Engineer: The target is the FBP domain-containing protein from Herbidospora, and the binder is a 74-residue minibinder. Here is the target sequence: MIPLTPGQIRGSFVNLSRRQAKELSVPPLEEVEWDCLDFFAWRHGRAADRSYLVAEHEGRLVSLALRTTEKKGLTPRSGMCGVCCTVQEGGNFGLFVATRAGASGRAGNSVGIYLCGDLDCSLYVRGIKPRVTRKQMGETLPRRDRVARLQLNLAEFIGKVLEE
And the starting binder, our first template: GDEFENIELDLNESLDDELIDNVKEFAKALLDFAEQIGRDLLSEYIIKADGRSFQIVAYRDEGSDTYRARVFLL

Structure prediction before any mutation:
């Protein structure tokens, strides 16, 4: 993706107020390898249940605030990431929830998706970051197609968040 | 509604439920991708899981005009 500035990121949130977005701490961007990313994401430095995701969607920049859903007695689970389709162990896999944009979000509606816990989906599909797992599990879909699949799945998720 | 209703398993033996669930997830991912790009994926798409190998194909079913997947145990 094209390199971003903190101002571009803050200005593109669809599920934060202008005040929340203005006050958001954006991590250092100078060492980000933008060419390797289909989206830029990070976890909040102090609030372990908060994360943020930024992507180009249908020709515009879209930023989402995400939360890990907490229900009583949550147990780490293993499974397939809903964006990159990488199978992850329970310590790096979880349900992320985005409040929907606009009036639907103000009414309390959200969209959930299971993701790689570290949000490094783009790096996994490119072979830049190896997953740590004891299960022997793999697919022969070529890298180009796995990247395209990631991008289409991400667009579907963002589209659901934007629906009124 | 069954999320996996368009996936047919052509397995010649009884397998562990967890393995079958994992293979179904790969088949669903391939089926959704084929539908999104509007093309049959009939090339050798192989899943290796727990020491077993599976071939998955995804295609547009002419009868129902929907995308379907078939899974074969190799």
């Amino acid at each position: 993706m094209i390199p971003l500035t903190p101002g571009q990121i803050r200005g593109s949130f669809v599920n934060l107020s202008r005040r929340q977005a203005k006050e958001l701490s954006v991590p250092p961007l100078e060492e980000v390898e933008w060419d390797c990313l289909d989206f830029f994401a990070w976890r909040h430095g102090r609030a372990a249940d908060r994360s943020y995701l930024v992507a180009e969607h249908e020709g515009r920049l879209v930023s989402l605030a995400l939360r890990t859903t907490e229900k009583k007695g949550l147990t780490p689970r293993s499974g397939m990431c809903g964006v990159c389709c990488t199978v992850q162990e329970g310590g790096n896999f979880g349900l992320f929830v985005a409040t929907r944009a606009g009036a639907s979000g103000r009414a309390g509606n959200s969209v959930g998706i299971y993701l790689c816990g570290d949000l490094d989906c783009s790096l996994y599909v490119r072979g830049i970051k190896p997953r740590v797992t004891r299960k022997q599990m793999g697919e022969t879909l070529p890298r180009r197609d796995r990247v395209a699949r990631l991008q289409l799945n991400l667009a579907e998720f963002i589209g659901k968040v934007l629906e009124e | 509604g069954d999320e996996f209703e368009n996936i047919e398993l052509d397995l010649n033996e009884s397998l562990d439920d967890e393995l079958i669930d994992n293979v179904k997830e790969f088949a669903k991912a391939l089926l959704d991708f084929a539908e999104q790009i509007g093309r049959d994926l009939l090339s050798e798409y192989i899943i290796k899981a727990d020491g077993r190998s599976f071939q998955i194909v995804a295609y547009r079913d002419e009868g129902s005009d929907t995308y379907r997947a078939r899974v074969f145990l190799l």

Analyst: Every structure and every binding effect discussed here comes from computation; none has been measured.

Engineer: The first variant is Phe26Tyr+Tyr45Phe+Ile47Val+Lys48Glu. Position 26 is on the binder's first helix, and the other three are on its second strand. Assess whether this set damages binding to the target.

Analyst: It doesn't; binding is predicted to improve, and all four mutations go into the template. Phe26 lies against the target's Met80, Val87, Met137 and Glu139, and Tyr26 keeps all but Glu139. Tyr45 hydrogen-bonds to the target's Glu139 and also touches Leu141; Phe45 gives up that bond and rests against Met80, Cys85 and Glu139. Residue 47 moves from Glu139 to Met137 and Gly138, while residue 48 keeps its backbone pairing with Gly138. The binder also shifts on the target, bringing its Glu25 near the target's Glu89. A plausible reason for the gain is that Phe45 suits the greasy surface around Met80, but the four mutations can't be separated.

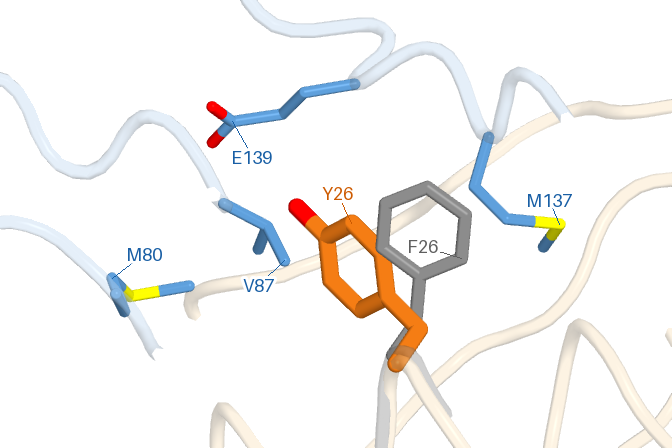
Phe26Tyr with the target's Met80, Val87, Met137 and Glu139; the old side chain is gray, the new one orange and the target's residues blue. Only one of the repeated predictions is pictured each time, with dashes for its possible hydrogen bonds; a bond that most other predictions lack is treated as absent in the text.

Engineer: Next is Leu30Val, a single mutation on the first helix that trims one greasy side chain to a smaller one. I only have budget for variants that improve binding. Does it qualify?

Analyst: It qualifies; predicted binding goes up, and Val30 joins the template. On contacts alone that is surprising. Leu30 rests against the target's Met80, and Val30 only grazes it. Tyr26 loses its touch on Met80 as well. One change could help: the binder's Glu25 no longer sits close to the target's Glu89, which may relieve a repulsion between two negative charges.

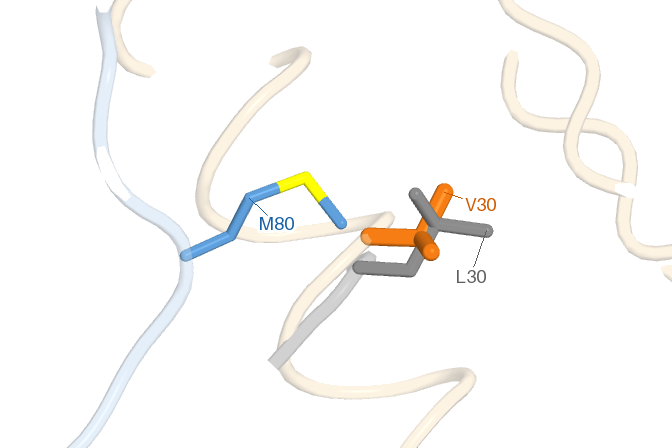
Leu30Val beside the target's Met80.

Engineer: Now Ala29Met+Gln36Lys, both on the first helix. One puts a long side chain where there was a tiny one, and the other swaps a neutral polar group for a positive charge. Rate the pair as positive, negative, or null for affinity.

Analyst: Negative, most likely, and by a large margin in the predictions; the template stays as it was. There, Ala29 sits against the target's Gly79 and Val87, and Gln36 against Tyr114. The variant has no binding pose the model trusts, so its new contacts can't be read. The bulk of Met29 may be too much for a spot that holds alanine, though Gln36Lys could be just as responsible.

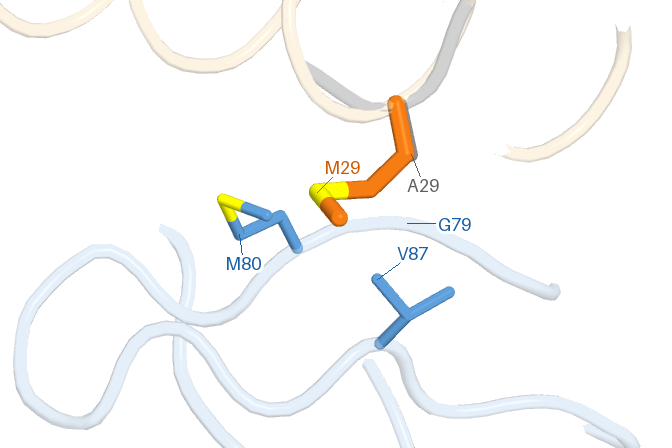
Ala29Met, with the variant laid onto the earlier design's pose, near the target's Gly79, Met80 and Val87.

Engineer: Val47Asn is a single mutation on the second strand, polar for greasy at similar size. Assess whether it damages binding to the target.

Analyst: It does; binding is predicted to suffer badly, and the mutation is dropped. Val47 nestles against the target's Met137 and Gly138. In the variant the binder adopts a different pose, and Asn47 has only a glancing contact with Gly82. Because this mutation stands alone, the loss belongs to it. The likely reason is polarity: asparagine's amide is a poor match for the greasy side chain of Met137.

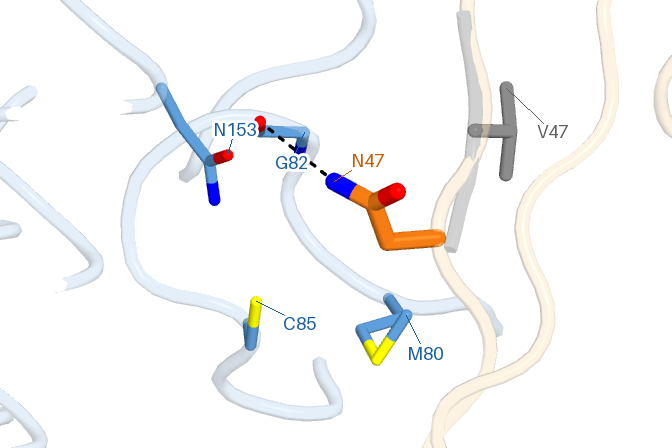
Val47Asn, with the old binder laid onto the new pose, near the target's Met80, Gly82, Cys85 and Asn153.

Engineer: Next, Ile37Glu+Glu48Thr. The first puts a negative charge near the end of the first helix, and the second removes one from the second strand. I only want to pay for improvements. Does this variant qualify?

Analyst: It doesn't; predicted binding goes down sharply, and the template is unchanged. Ile37 has only slight contact with the target's Lys160, and Glu48 pairs backbone to backbone with Gly138. The model can't place the variant reliably, so nothing shows what Glu37 or Thr48 would touch. A glutamate near Lys160 might look attractive on charge, but any such benefit doesn't rescue the pair. Which mutation does the harm is unresolved.

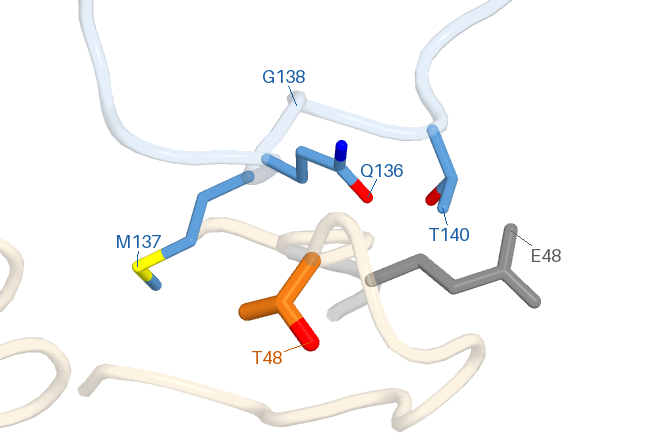
Glu48Thr, with the variant laid onto the earlier design's pose, near the target's Gln136, Met137, Gly138 and Thr140.

Engineer: Ile37Met+Ile46Thr returns to position 37 with a longer, flexible greasy side chain, and puts a small polar one on the second strand. How would you rate it: positive, negative, or null for affinity?

Analyst: Positive, most likely; the predictions show a plain gain, and both mutations enter the template. Where Ile37 only skims Lys160, Met37 settles against the target's Gly82 and Ile113. Thr46 keeps everything Ile46 has: the backbone hydrogen bonds to Thr140 and the contact with that residue. Phe33 also gains contact with Cys81. Methionine's extra reach probably helps, but the share owed to Thr46 is unknown.

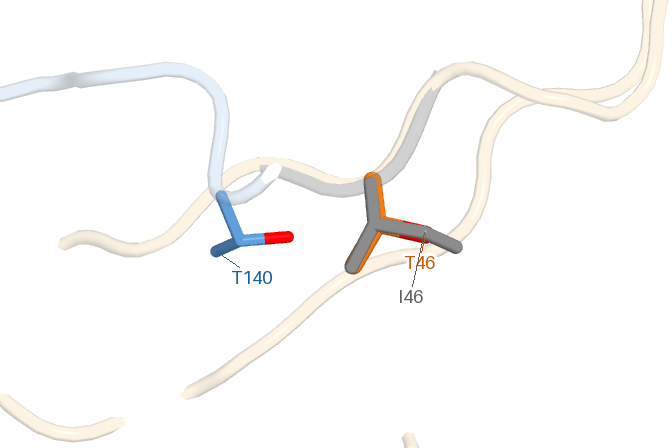
Ile46Thr beside the target's Thr140.

Engineer: Arg39Leu+Val47Ile removes a positive charge from the loop after the first helix and adds a little bulk on the second strand. Assess whether it damages binding to the target.

Analyst: It does; the modelled binding suffers heavily, and neither mutation is kept. Arg39 hydrogen-bonds to the target's Asn153 and forms a salt bridge with Glu156. Leu39 can do neither, and only brushes Arg67, Val97 and Ser110 in what is now a different pose. Ile47 leaves Met137 and Gly138 for Tyr114. Losing the charge that answers Glu156 is a likely cause, though Val47Ile may contribute.

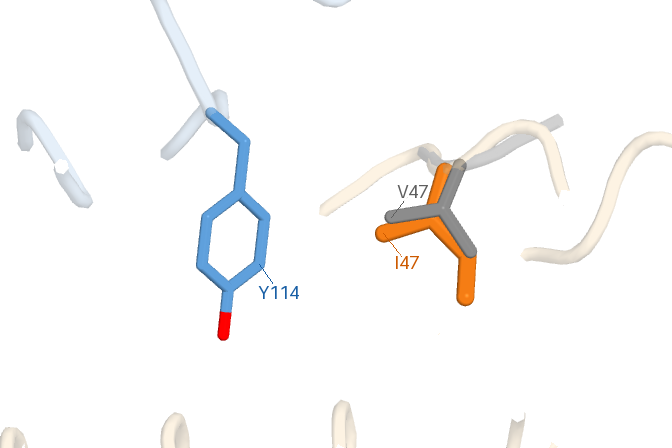
Val47Ile, with the old binder laid onto the new pose, beside the target's Tyr114.

Engineer: Phe33Arg+Asp40Lys puts positive charges at a helix position and a loop position. Does this one earn a place in a budget reserved for better binders?

Analyst: It doesn't; binding is predicted to go down, and the template stands. Phe33 is surrounded by the target's Met80, Cys81, Gly82 and Cys85. Arg33 keeps Met80 and Gly82, and its side chain gains a hydrogen bond to the backbone of Gly82, but both cysteines are lost. Met37 also loses Gly82 and Ile113. Residue 40 has no steady target contact before or after. The likeliest problem is a charged side chain replacing an aromatic one in a mostly greasy pocket.

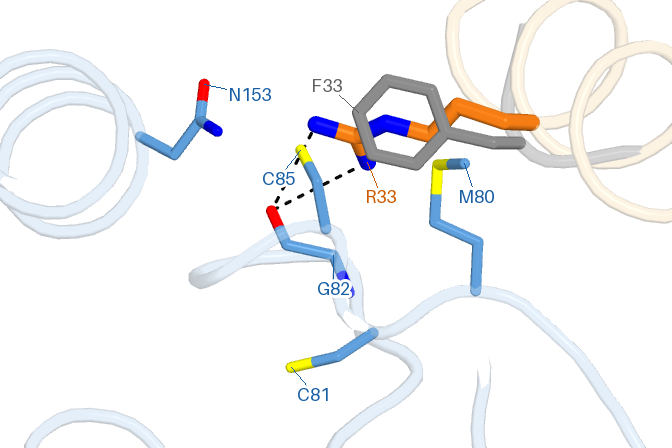
Phe33Arg near the target's Met80, Cys81, Gly82, Cys85 and Asn153.

Engineer: Phe33Arg comes up again, this time with Lys24Gln, also on the first helix. Positive, negative, or null for affinity?

Analyst: Negative, most likely, and the template is kept. Residue 24 has no steady contact with the target in either form. Arg33 holds on to Met80, Gly82 and Cys85 and makes side-chain hydrogen bonds to the backbone of Cys81 and Gly82, yet the predicted result is still worse. Met37 loses Ile113, and Asn22 loses Met137. Two variants with different partners now point the same way, which suggests that the new hydrogen bonds don't repay the loss of the aromatic ring.

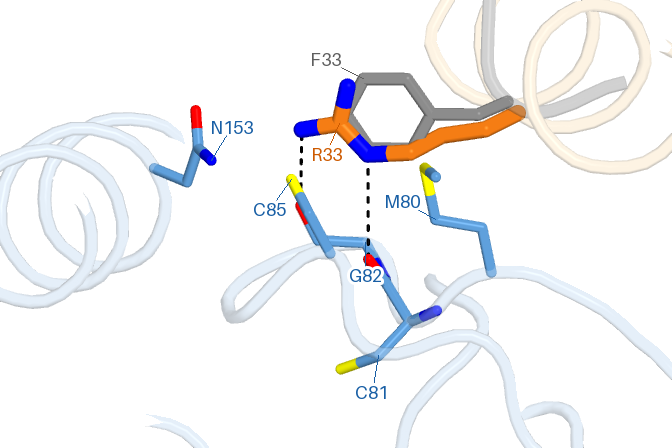
Phe33Arg, here made alongside Lys24Gln, near the target's Met80, Cys81, Gly82, Cys85 and Asn153.

Engineer: Phe33Val+Gln36Glu keeps position 33 greasy but makes it much smaller, and adds a negative charge one turn along the helix. Assess whether it damages binding to the target.

Analyst: It does; predicted binding drops a long way, and the template doesn't change. The binder moves to a different pose. Val33 touches only the target's Leu95, far less than Phe33 covers, and Glu36 swaps contact with Tyr114 for a hydrogen bond to Thr69. Valine is probably too small to fill the space of a phenylalanine, but Gln36Glu could share the blame.

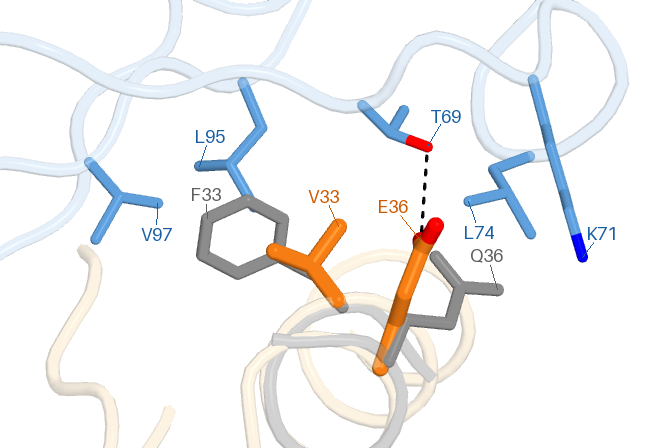
Phe33Val+Gln36Glu, with the old binder laid onto the new pose, near the target's Thr69, Lys71, Leu74, Leu95 and Val97.

Engineer: Arg39Met+Phe45Leu takes the charge off the loop and the aromatic ring off the second strand. Is it worth buying, if only improvements count?

Analyst: It isn't; binding is expected to go down, and by a lot. The template keeps Arg39 and Phe45. Met39 has no steady contact to replace the bonds to the target's Asn153 and Glu156. Phe45 lies against Met80, Cys85, Glu139 and Arg149, and Leu45 holds none of them as the binder shifts. Met37 and Asn22 lose contacts too. An uncharged methionine can't answer Glu156, which probably accounts for part of the drop; the pair doesn't show how much.

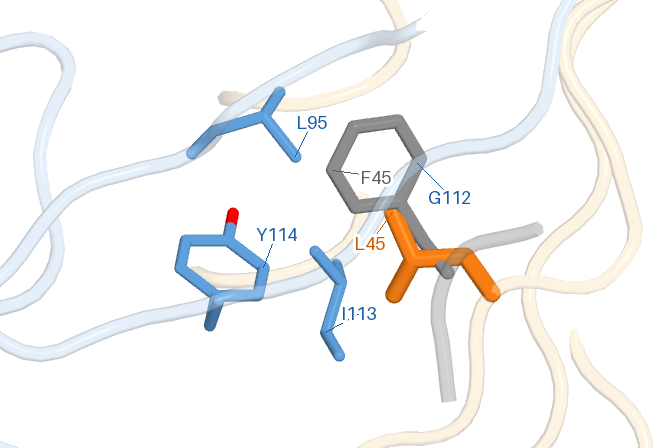
Phe45Leu, with the old binder laid onto the new pose, near the target's Leu95, Gly112, Ile113 and Tyr114.

Engineer: Ala29Ile+Thr46Arg enlarges a small helix residue and puts a long positive side chain on the second strand. Rate it as positive, negative, or null.

Analyst: Negative, most likely, with a large predicted loss; both mutations are rejected. Ile29 actually touches more of the target than Ala29 does, adding Gly79 and Met80 to Val87. Arg46 keeps the backbone hydrogen bonds to Thr140 but not the side-chain contact. Elsewhere, Asn22 loses Lys135 and Met137, and Phe33 loses Cys81. The added bulk may push neighbouring contacts apart, though the pair doesn't show which residue would do so.

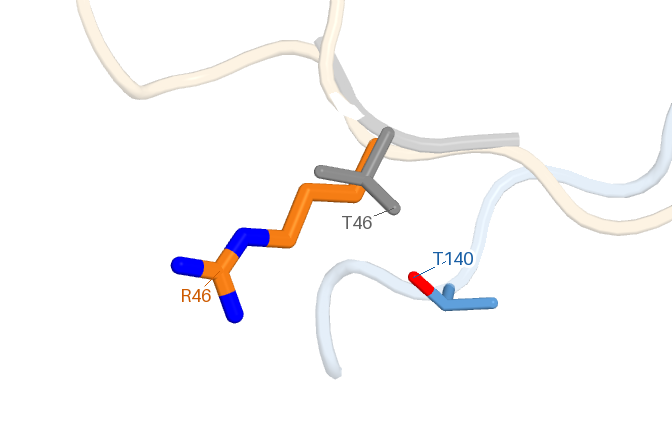
Thr46Arg beside the target's Thr140.

Engineer: A larger set: Val23Tyr+Glu25Gln+Met37Tyr on the first helix, plus Glu48Ser on the second strand. Does it damage binding to the target?

Analyst: It does; binding is predicted to be far weaker, and the template remains. Glu25 forms a salt bridge with the target's Lys135, while Gln25 merely skims Pro76 and Arg77. Val23 touches Met137, and Tyr23 has no steady partner. Tyr37 hydrogen-bonds to Asp49 and to the backbone of Thr68 and sits against Arg67, far from Met37's place at Gly82 and Ile113. Ser48 trades its pairing with Gly138 for contact with Gly82. The whole pose is different. Neutral glutamine can't replace the charge pair with Lys135, which is one likely cost among four mutations.

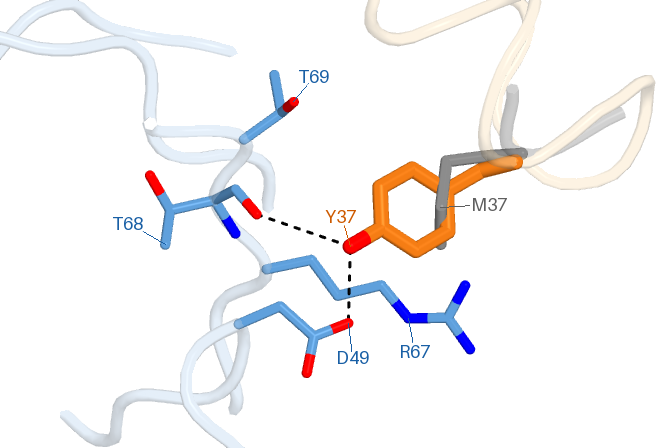
Met37Tyr, with the old binder laid onto the new pose, near the target's Asp49, Arg67, Thr68 and Thr69.

Engineer: Asn22Lys is a single mutation that adds a positive charge to the first helix. Does it qualify as an improvement?

Analyst: It doesn't; predicted binding goes down, and Asn22 stays. Asn22 sits against the target's Lys135 and Met137, and Lys22 keeps only Met137. Tyr26 picks up Met80 and Phe54 picks up Met137, but that isn't enough. The probable reason is repulsion between Lys22 and the target's own Lys135.

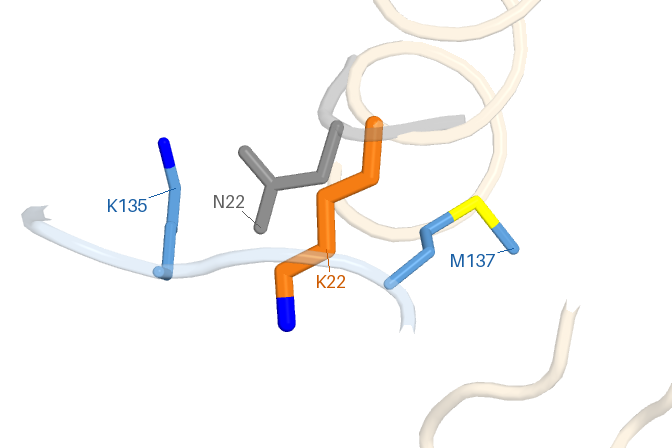
Asn22Lys near the target's Lys135 and Met137.

Engineer: Asp16Pro is in the loop ahead of the first helix. Positive, negative, or null for affinity?

Analyst: Null, most likely; predicted binding is about the same, so the template isn't updated. Residue 16 has no steady contact with the target in either form, which fits the flat result. Asn22 does lose Met137 and Thr46 loses its side-chain contact with Thr140, so small contact changes like these needn't move the prediction.

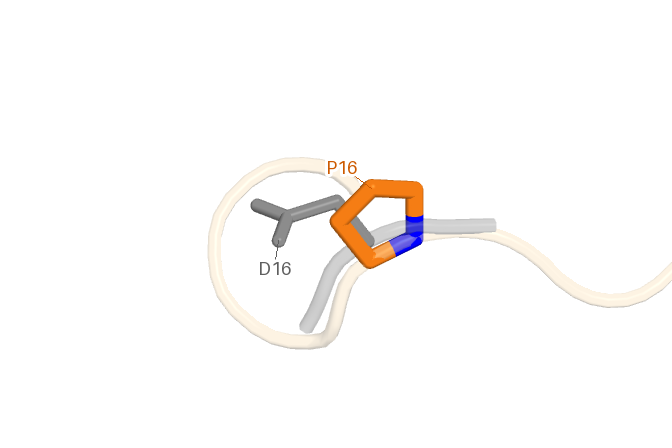
Asp16Pro, with no target residue close enough to be drawn.

Engineer: Arg39His tests the loop position on its own, with a smaller ring that is only weakly basic. Assess whether it damages binding to the target.

Analyst: It does; the predictions have binding suffer, and Arg39 is retained. His39 just reaches the target's Glu156, without the salt bridge, and the hydrogen bond to Asn153 is gone. Met37 also loses Gly82 and Ile113. Histidine is mostly uncharged at neutral pH, so it is probably a weaker partner for Glu156. With no other mutation present, the loss belongs to this one.

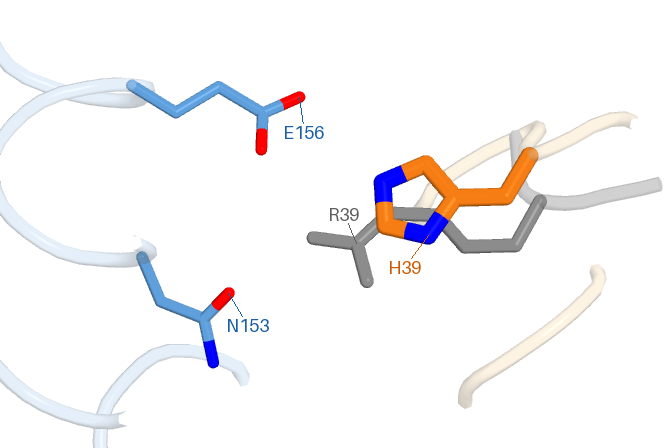
Arg39His near the target's Asn153 and Glu156.

Engineer: Val30Ile+Glu44Leu adds a little bulk on the first helix and replaces an acid with a greasy residue in the loop before the second strand. Would it qualify for the budget?

Analyst: It wouldn't; binding is predicted to go down steeply, and the template holds. Ile30 grazes the target's Met80 just as Val30 does. Glu44 lies at the edge of Glu139 and Arg149, and Leu44 gains a hydrogen bond from its own backbone to Arg149. The visible losses are elsewhere: Phe33 leaves Cys81, and Met37 leaves Gly82 and Ile113. The contacts at the two mutated positions don't explain so large a drop.

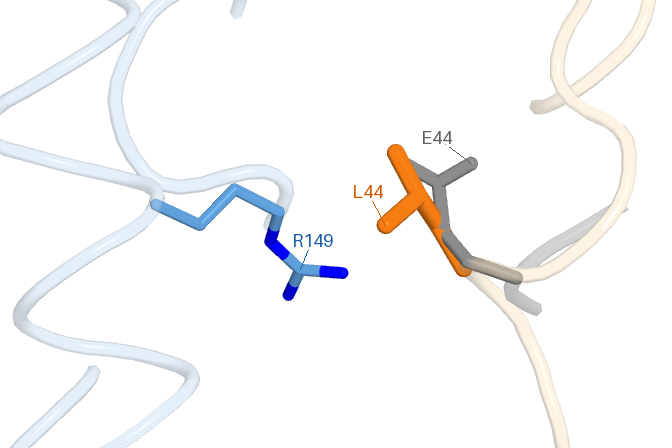
Glu44Leu beside the target's Arg149.

Engineer: Gln36Met+Met37Ile+Glu48Gln+Ala49Thr covers two neighbours on the first helix and two on the second strand. How do you rate it for affinity?

Analyst: Negative, most likely, and strongly so in the predictions; none of the four is adopted. Three of them look harmless by contact. Met36 stays on the target's Tyr114, Gln48 keeps the backbone pairing with Gly138, and Thr49 stays on Met137 while its side chain adds a hydrogen bond to the backbone of Gln136. Ile37, however, has no steady contact where Met37 meets Gly82 and Ile113. Isoleucine's shorter reach is a likely part of the loss, but the set doesn't isolate it.

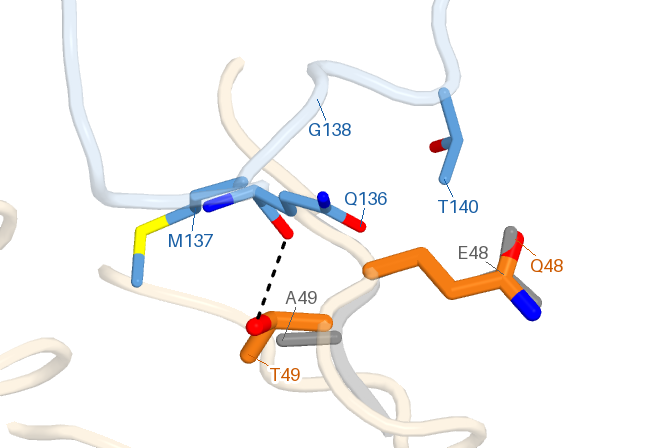
Glu48Gln+Ala49Thr near the target's Gln136, Met137, Gly138 and Thr140.

Engineer: So which design is the overall best, and how does it compare with the start?

Analyst: It is the template set by Ile37Met+Ile46Thr, which also carries Phe26Tyr, Leu30Val, Tyr45Phe, Ile47Val and Lys48Glu. It is predicted to bind far better than the starting design, and the model is confident in its interface. The full sequence is: GDEFENIELDLNESLDDELIDNVKEYAKAVLDFAEQMGRDLLSEFTVEADGRSFQIVAYRDEGSDTYRARVFLL

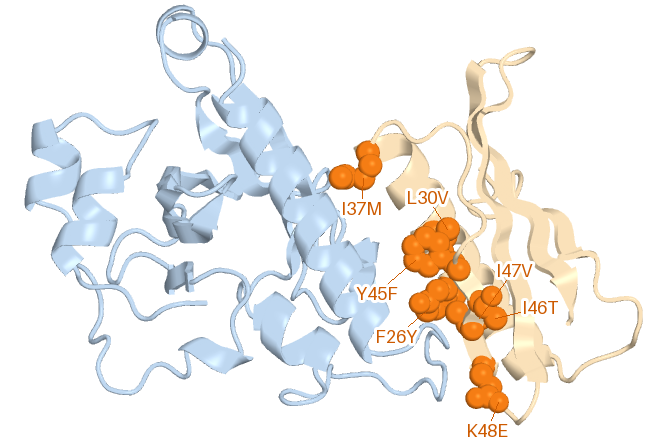
The whole final complex, with the target in pale blue, the binder in pale orange and the side chains that differ from the start as orange spheres.

Engineer: What does this target want from a binder, then?

Analyst: The predictions favor a greasy centre framed by well-placed charges. At the centre, position 33 wants a large aromatic: arginine does worse in two variants, and valine fails in a pair. Phe45 seems to play a similar role near the target's Met80 and Cys85, though its evidence comes only from combinations. Position 37 appears to suit methionine, which reaches Gly82 and Ile113; glutamate, tyrosine and isoleucine all appear in losing sets. Position 47 wants a small greasy side chain against Met137. Asparagine fails there alone, and isoleucine fails alongside the loss of Arg39.

At the edges, Arg39 should stay to meet Asn153 and Glu156. Histidine alone is worse, and both variants with a greasy replacement are far worse. Glu25 faces Lys135, so a negative charge makes sense there, and the same lysine makes a positive charge at position 22 a poor choice. The second strand also holds on through its backbone, at Thr46 with Thr140 and at Glu48 with Gly138, but keeping those bonds doesn't guarantee a good prediction.

What to avoid is bulk at Ala29, where both larger residues sit in failing pairs, and changes at Gln36, which appear only in losing sets. Val30 is better than leucine by prediction, even with less contact. That is the broader lesson: a new hydrogen bond or a longer list of contacts is worth little if it costs the greasy centre or the charge pairs around it.